The starting design was a 63-residue minibinder that rested its first and third helices against a largely helical patch of the target, a bacterial HTH arsR-type domain-containing protein. All structures and changes in binding described here came from computation, not experiment.

Target sequence: MTRLDKTPREDFCPPKPALEESTLLASQEATELAGLFKVLANDTRLKILYVLTKAQELKVTELAGLVGMKPQAVSNQLQMLTHRGILGCRREGVHIIYRILDPCVVRLLDYGLCLNEDAKTRKP

Starting binder sequence: SRPAKSDLAQDTYDIMRKLYPDFTYADAERATDIYVAENDEYDYDIMVGGILPRSVNYMEAKQ

Co-folded model of the target and the binder:
Amino acid sequence: MTRLDKTPREDFCPPKPALEESTLLASQEATELAGLFKVLANDTRLKILYVLTKAQELKVTELAGLVGMKPQAVSNQLQMLTHRGILGCRREGVHIIYRILDPCVVRLLDYGLCLNEDAKTRKP
Amino acid sequence: SRPAKSDLAQDTYDIMRKLYPDFTYADAERATDIYVAENDEYDYDIMVGGILPRSVNYMEAKQ
Repeated sequence: MTRLDKTPREDFCPPKPALEESTLLASQEATELAGLFKVLANDTRLKILYVLTKAQELKVTELAGLVGMKPQAVSNQLQMLTHRGILGCRREGVHIIYRILDPCVVRLLDYGLCLNEDAKTRKP
Repeated sequence: SRPAKSDLAQDTYDIMRKLYPDFTYADAERATDIYVAENDEYDYDIMVGGILPRSVNYMEAKQ
């Protein structure tokens, strides 16, 4: 509950999903949504994002230690995620601090894990 | 000079308790003591980055 206290509630995202307002998914919306899932479809990026959902704000060296990767490899992923608008950062002295910008990303990760767990317990 | 063990342990604890609620300050102290005994490192950020994987491995082995 603590790490996801507000995630299941609709007040983290707009109250109505875009799907409820449209009969069909517009082509531009489909392209943007596919782009998001392409960014998320990478196990290294998912590991980084998941740690950030829990620890909230981290430096490169802290992330590298937590995910078991070299700092340069993590830095490359963080820069790409920041360029794509998934992460934000701020400078504190000589350090760059990273965080997830959109709490809906946190919910997507949580729901993805829920789907995987349901699949493991589902009988044929 | 070398960073204080108490500062390293506190930062380790603050990060680790967000990931593992059962991680204690004593766990952070132990991981810090081991790291400092095994490594001749003086950069604060590198040291915390090296203490964290030991702390993660410890918590994962308990599960």

From the binder's first helix, Ile15 packed against target Leu58, Glu62 and Leu66, Lys18 against target Ala55, and Leu19 against target Lys54 and Leu66. From its third helix, Leu52 met target Glu62 and Leu66, Pro53 lay on target Gly65, and Asp45 formed a salt bridge with target Lys59 and a hydrogen bond to target His95. Each mutant was made from the best binder so far, termed the parent sequence.

The first mutant, I15T, replaced the isoleucine lying against target Leu58, Glu62 and Leu66. With threonine installed, the design was predicted to be an inferior binder, and it was not kept. No reliable pose emerged, but a smaller, polar side chain would probably cover the two target leucines less well.

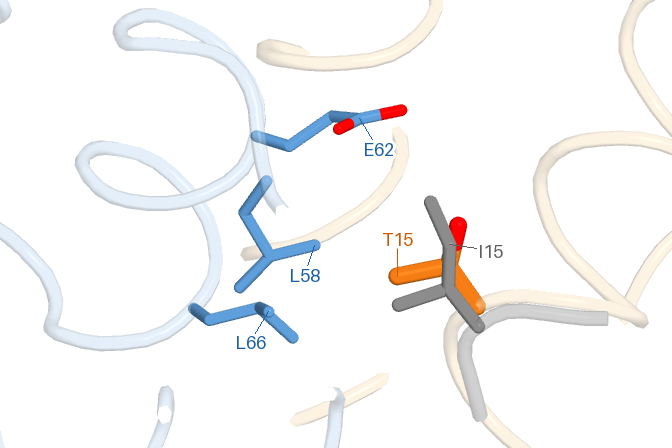
Close-up of I15T, with the old side chain in gray, the new one in orange, and target Leu58, Glu62 and Leu66 in blue. Here and below, any dashes link polar atoms that lie close in one sampled model; the text counts only contacts that most of the models share.

K18Y, L19D, L52R and P53S together changed residues that touched target Lys54, Ala55, Glu62, Gly65 and Leu66. Their computed effect was to reduce binding greatly, so the parent sequence stood. The binder could not be placed with confidence. Two charges beside target Leu66 may have been costly, although no single substitution could be blamed.

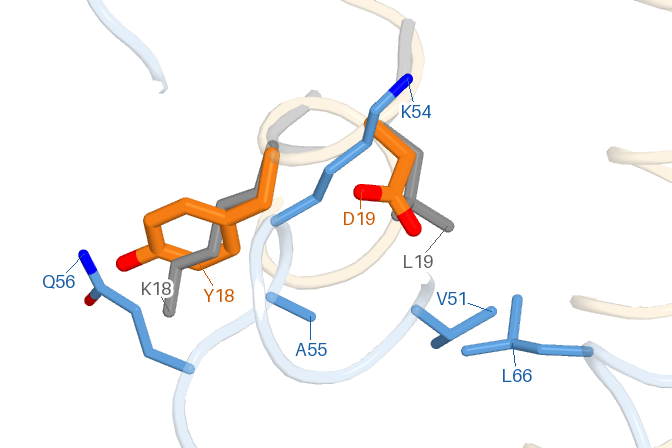
L19D and K18Y overlaid on the parent pose, near target Lys54, Ala55 and Leu66.

The next mutant combined M16F, at a methionine that grazed target Leu66, with L19A, D45A and P53A, at residues contacting target Lys54, Lys59, Gly65, Leu66 and His95. Where these substitutions were made, predicted affinity fell steeply, and the set was discarded. The new contacts were uncertain, but the alanines presumably gave up both packing surface and the salt bridge.

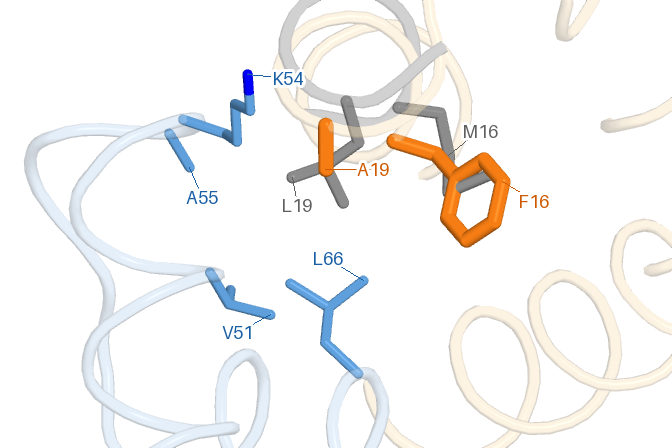
L19A and M16F with target Val51, Lys54, Ala55 and Leu66.

L19I, D45G, V48I and G49Q altered the leucine on target Lys54 and Leu66, the aspartate paired with target Lys59 and His95, and two residues that brushed target Thr61, Glu62 and Gly65. For this mutant, modelled binding was about steady, and the parent sequence was retained. Binder Ile19 held only target Leu66, Gly45 lost the polar bonds, Ile48 remained marginal, and Ile15 lost target Leu58. Binder Gln49, however, gained packing against target Thr61, Ala64 and Pro71, which may have offset those losses.

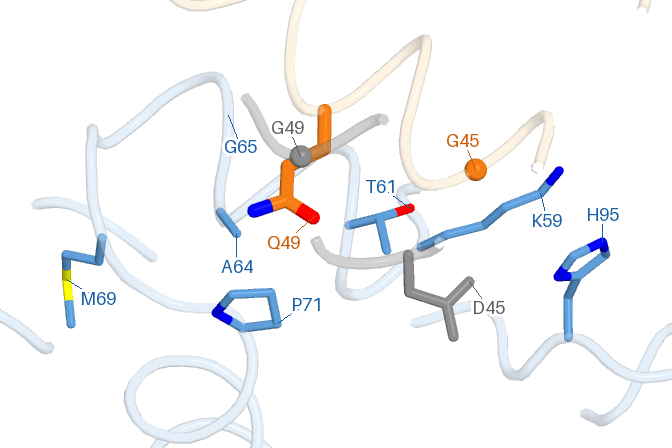
G49Q and D45G with target Lys59, Thr61, Ala64, Pro71 and His95.

M16I, D45L, L52F and P53M placed hydrophobic side chains at positions that had faced target Lys59, Glu62, Gly65, Leu66 and His95. Binding was predicted to deteriorate, and the mutant was set aside. It had no well-defined pose, though leucine at binder position 45 could not have supplied the aspartate's polar bonds.

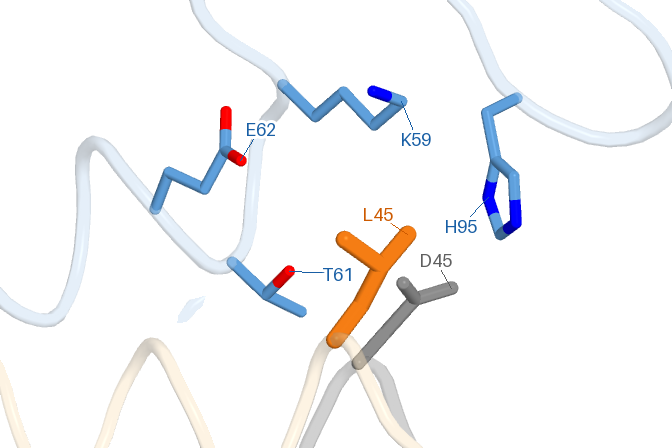
D45L with target Lys59, Thr61, Glu62 and His95.

K18F, D45Y, G49A and L52N changed the contact with target Ala55, the bonds to target Lys59 and His95, a glycine near target Thr61 and Gly65, and the leucine on target Glu62 and Leu66. The binder bearing them fell far short of the parent sequence in predicted binding and was dropped. Its placement was unresolved. Crowding at binder position 45 and lost hydrophobic cover at position 52 were both plausible causes.

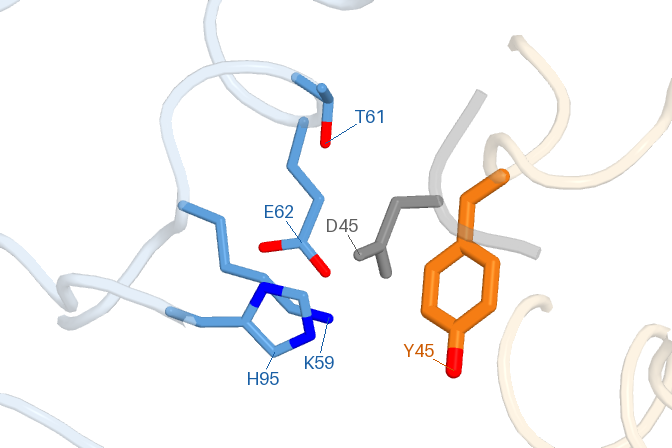
D45Y overlaid on the parent pose, near target Lys59, Thr61, Glu62 and His95.

K18M, L19Q, L52V and V56Q replaced the lysine on target Ala55 and three residues around target Leu66. With these installed, the design was expected to be a much poorer binder, leaving the parent sequence in place. No dependable complex was obtained, but two polar glutamines and a shorter valine would probably shield target Leu66 poorly.

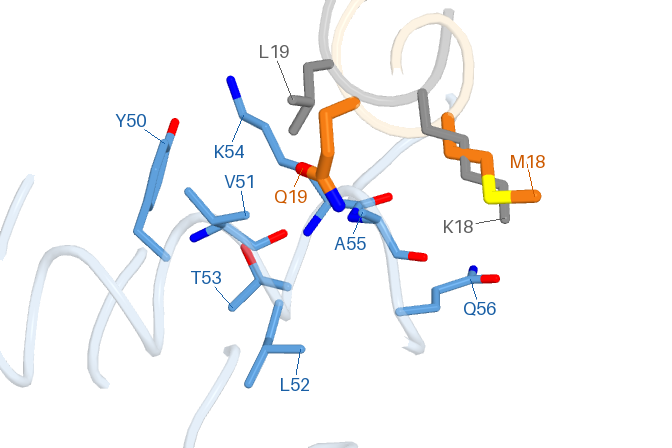
L19Q and K18M overlaid on the parent pose, near target Val51, Lys54 and Ala55.

M16E, L19V, D45E and L52H also changed three neighbors of target Leu66, along with the aspartate bridged to target Lys59. Their modelled effect was a large reduction in binding, and none was carried forward. The contacts could not be assigned, although charge and polarity around the target leucine again offered a possible explanation.

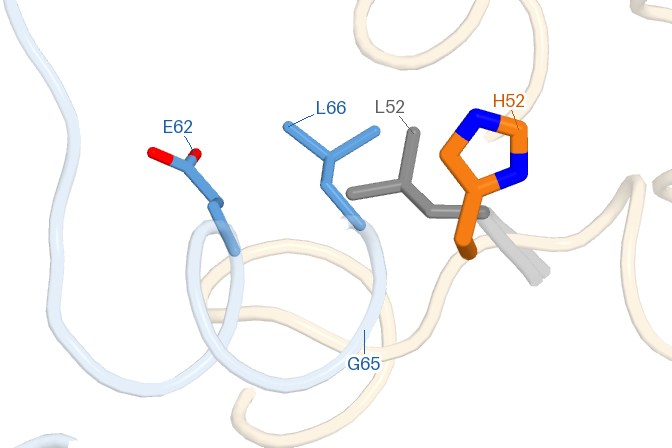
L52H overlaid on the parent pose, near target Glu62, Gly65 and Leu66.

D11H replaced an aspartate in the binder's first helix that had no consistent contact with the target. Where this substitution was made, predicted affinity climbed, and the mutant became the parent sequence. Binder His11 formed a hydrogen bond to target Glu62. The gain probably reflected that bond, and perhaps also the removal of a negative charge from the glutamate's surroundings.

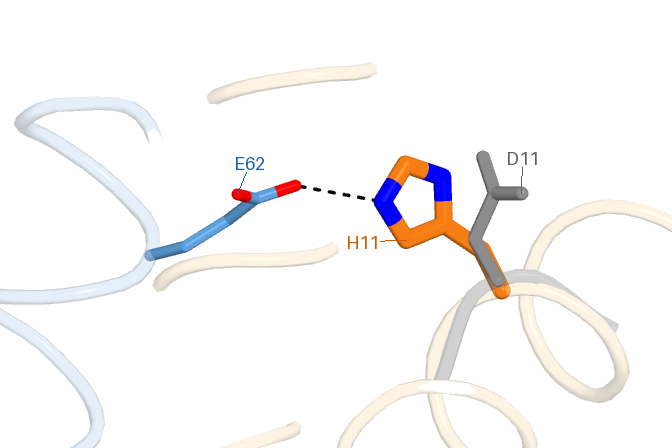
D11H with target Glu62.

H11N, I15F, K18N and L52V then altered the histidine bonded to target Glu62 and three residues that lay against target Ala55, Leu58, Glu62, Gly65 and Leu66. For this combination, computed binding was far lower, and it was rejected. No trustworthy pose was found. Enlarging one central side chain while shortening another may have spoiled the fit around target Leu66.

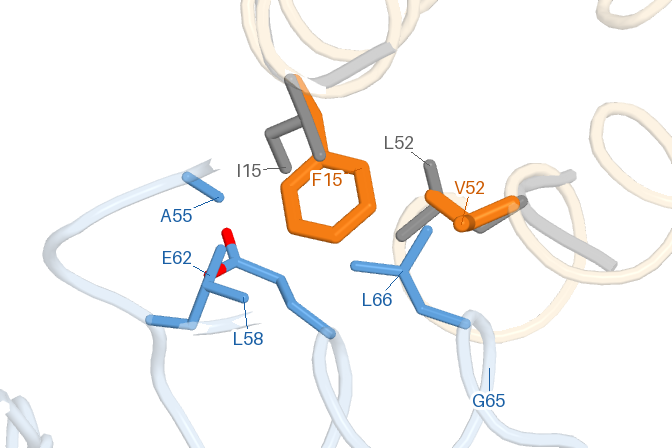
I15F and L52V overlaid on the parent pose, near target Leu58, Glu62, Gly65 and Leu66.

V36I added one carbon to a valine in the binder's second helix that made no lasting target contact. Binding was predicted to deteriorate sharply, so the parent sequence was unchanged. The mutant had no settled position on the target, and interface contacts did not explain the result.

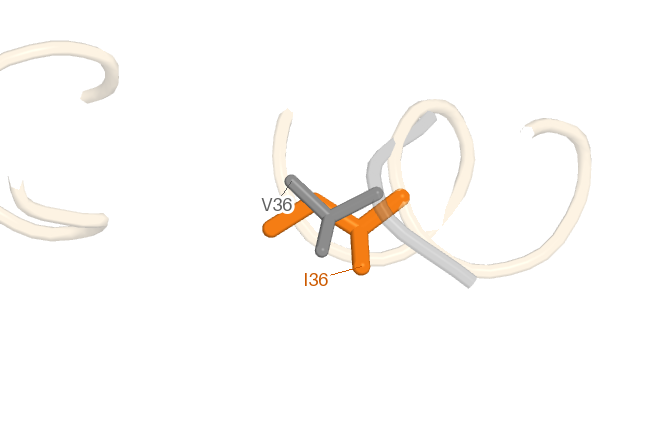
V36I overlaid on the parent pose, with no target residue near enough to be drawn.

K18H, L19T, V48A and V56S changed residues resting on target Lys54, Ala55 and Leu66, plus a valine that skimmed target Glu62. The binder bearing them was predicted to underperform the parent sequence by a wide margin and was not kept. Its binding mode was unclear, but small hydroxyl side chains at binder positions 19 and 56 would likely offer target Leu66 less hydrophobic surface.

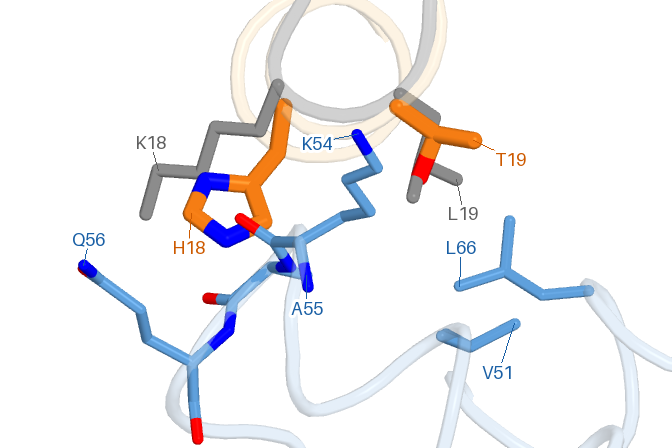
L19T and K18H overlaid on the parent pose, near target Lys54, Ala55 and Leu66.

I15F was next made alone, at the isoleucine contacting target Leu58, Glu62 and Leu66. With phenylalanine installed, the design was modelled as a far inferior binder and was discarded. No reliable pose showed the cause, but the ring was probably too bulky. Together with I15T, this suggested that the site selected for shape as well as hydrophobicity.

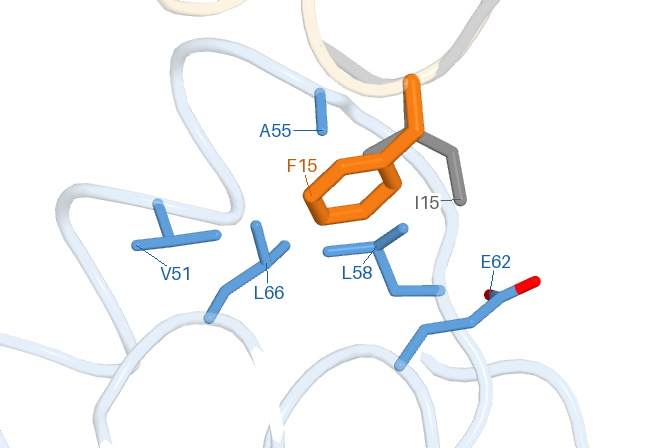
I15F overlaid on the parent pose, near target Ala55, Leu58, Glu62 and Leu66.

K18R, L19I, L52K and P53I replaced residues touching target Lys54, Ala55, Glu62, Gly65 and Leu66. Their predicted effect was to weaken binding severely, and the parent sequence stood. The complex was poorly defined. Because L19I had been tolerated in another combination, the other substitutions seemed likelier causes, particularly the lysine introduced beside target Leu66.

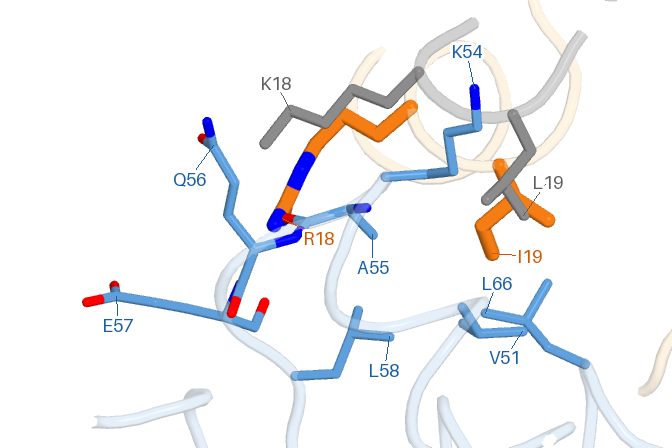
L19I and K18R overlaid on the parent pose, near target Lys54, Ala55, Leu58 and Leu66.

D45Y, on its own, replaced the aspartate bonded to target Lys59 and His95. Where it was made, computed affinity dropped steeply, and aspartate was retained. Although the new contacts were undetermined, tyrosine could not form the salt bridge. Glycine had been tolerated here in the mutant containing G49Q, so the ring's bulk or the lack of compensating contacts may also have mattered.

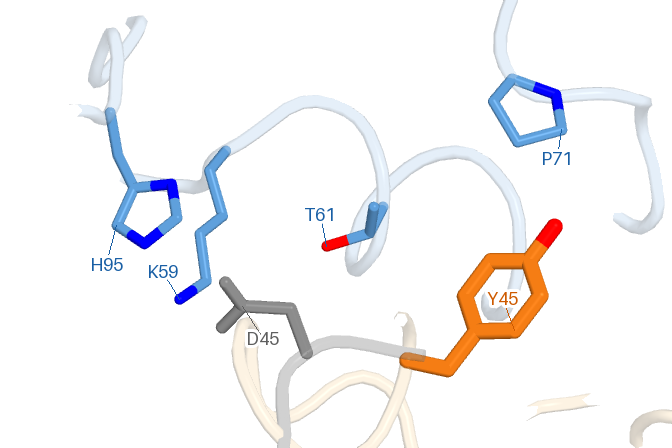
D45Y overlaid on the parent pose, near target Lys59, Thr61, Pro71 and His95.

A26E and V36I, at second-helix positions without regular target contacts, were combined with V48I, at the edge of target Glu62, and P53N, over target Gly65. For this mutant, predicted binding was far higher, and all four substitutions entered the parent sequence. Binder Asn53 still lay against target Gly65 and added a hydrogen bond to its backbone, while binder Leu52 lost contact with that glycine. Binder Glu26 and Ile36 stayed off the interface, and Ile48 remained peripheral. Glycine leaves its backbone accessible, making the new bond a plausible source of the gain, but P53N was not tested alone. The contacts did not reveal why V36I was tolerated here after faring so poorly by itself.

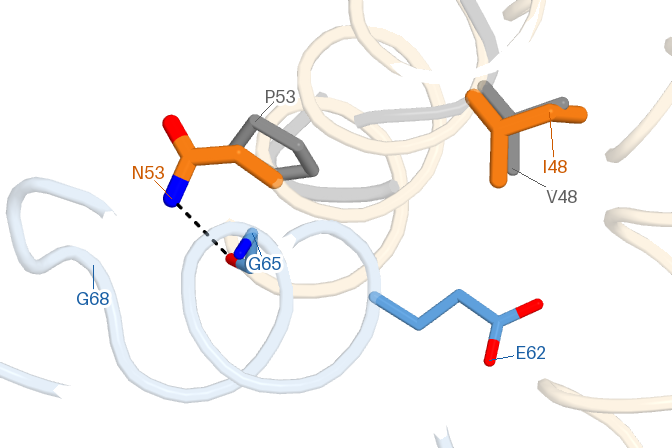
P53N and V48I with target Glu62, Gly65 and Gly68.

H11E exchanged the histidine bonded to target Glu62 for glutamate. Binding was expected to deteriorate, and histidine was kept. Binder Glu11 gained a salt bridge with target Lys59 but sat close to the negative charge of target Glu62. That repulsion and the lost hydrogen bond probably outweighed the new pairing.

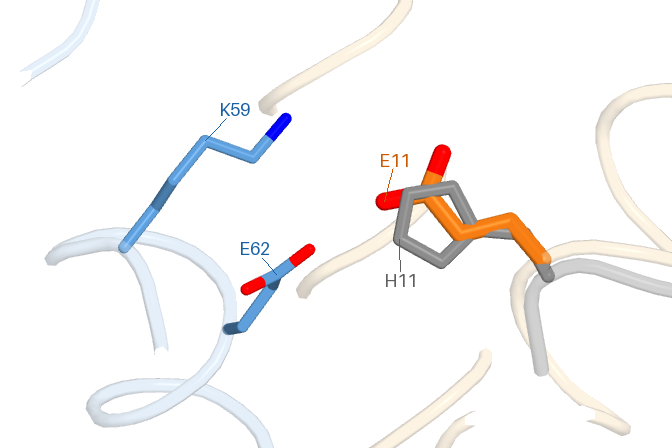
H11E with target Lys59 and Glu62.

K18N, D45E, N53T and V56A changed the residues on target Ala55, Gly65 and Leu66 and the aspartate engaging target Lys59, Thr61 and His95. The binder bearing them greatly underperformed the parent sequence in modelled binding and was not adopted. Binder Thr53 preserved the backbone bond, but Asn18 and Ala56 made only glancing contacts. Binder Glu45 kept the salt bridge, moved its hydrogen bond from target His95 to Thr61, and approached target Glu62. Thinner packing and charge repulsion may both have contributed.

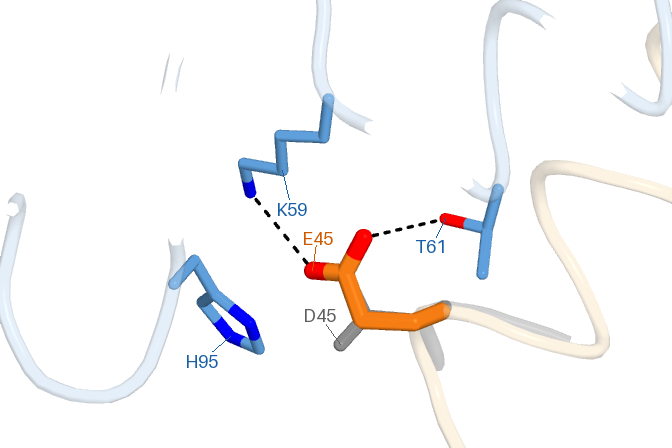
D45E with target Lys59, Thr61 and His95.

The best design overall carried D11H, A26E, V36I, V48I and P53N. It was predicted to bind far better than the starting design, through a confidently modelled interface.

Final binder sequence: SRPAKSDLAQHTYDIMRKLYPDFTYEDAERATDIYIAENDEYDYDIMIGGILNRSVNYMEAKQ

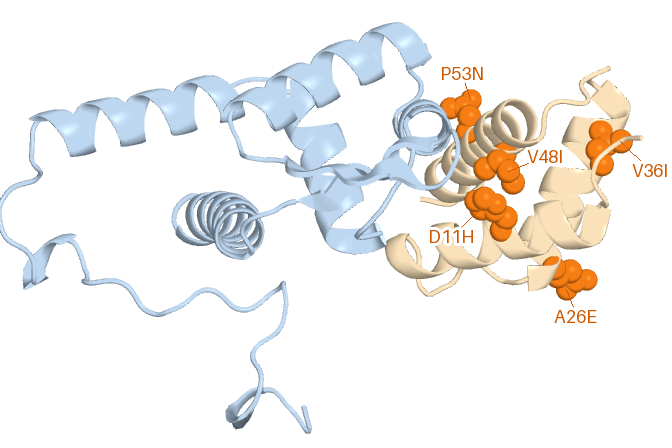
The final complex, with the target in pale blue, the binder in pale orange, and side chains that differ from the start as orange spheres.

Taken together, the predictions favored a close-fitting aliphatic cluster around target Leu66, supplied by binder Ile15, Leu19, Leu52 and Val56, with binder Lys18 alongside on target Ala55. Isoleucine was preferred at position 15 over both a smaller polar residue and an aromatic one, whereas evidence for the other positions came only from combined substitutions. Around this cluster, the predictions favored matched polar partners: binder His11 for target Glu62, binder Asp45 for target Lys59 and His95, and probably a hydrogen-bond donor such as binder Asn53 for the backbone of target Gly65. They disfavored aromatic rings at binder positions 15 and 45, combinations that put small, polar or charged residues into the cluster, and acidic side chains reaching toward target Glu62.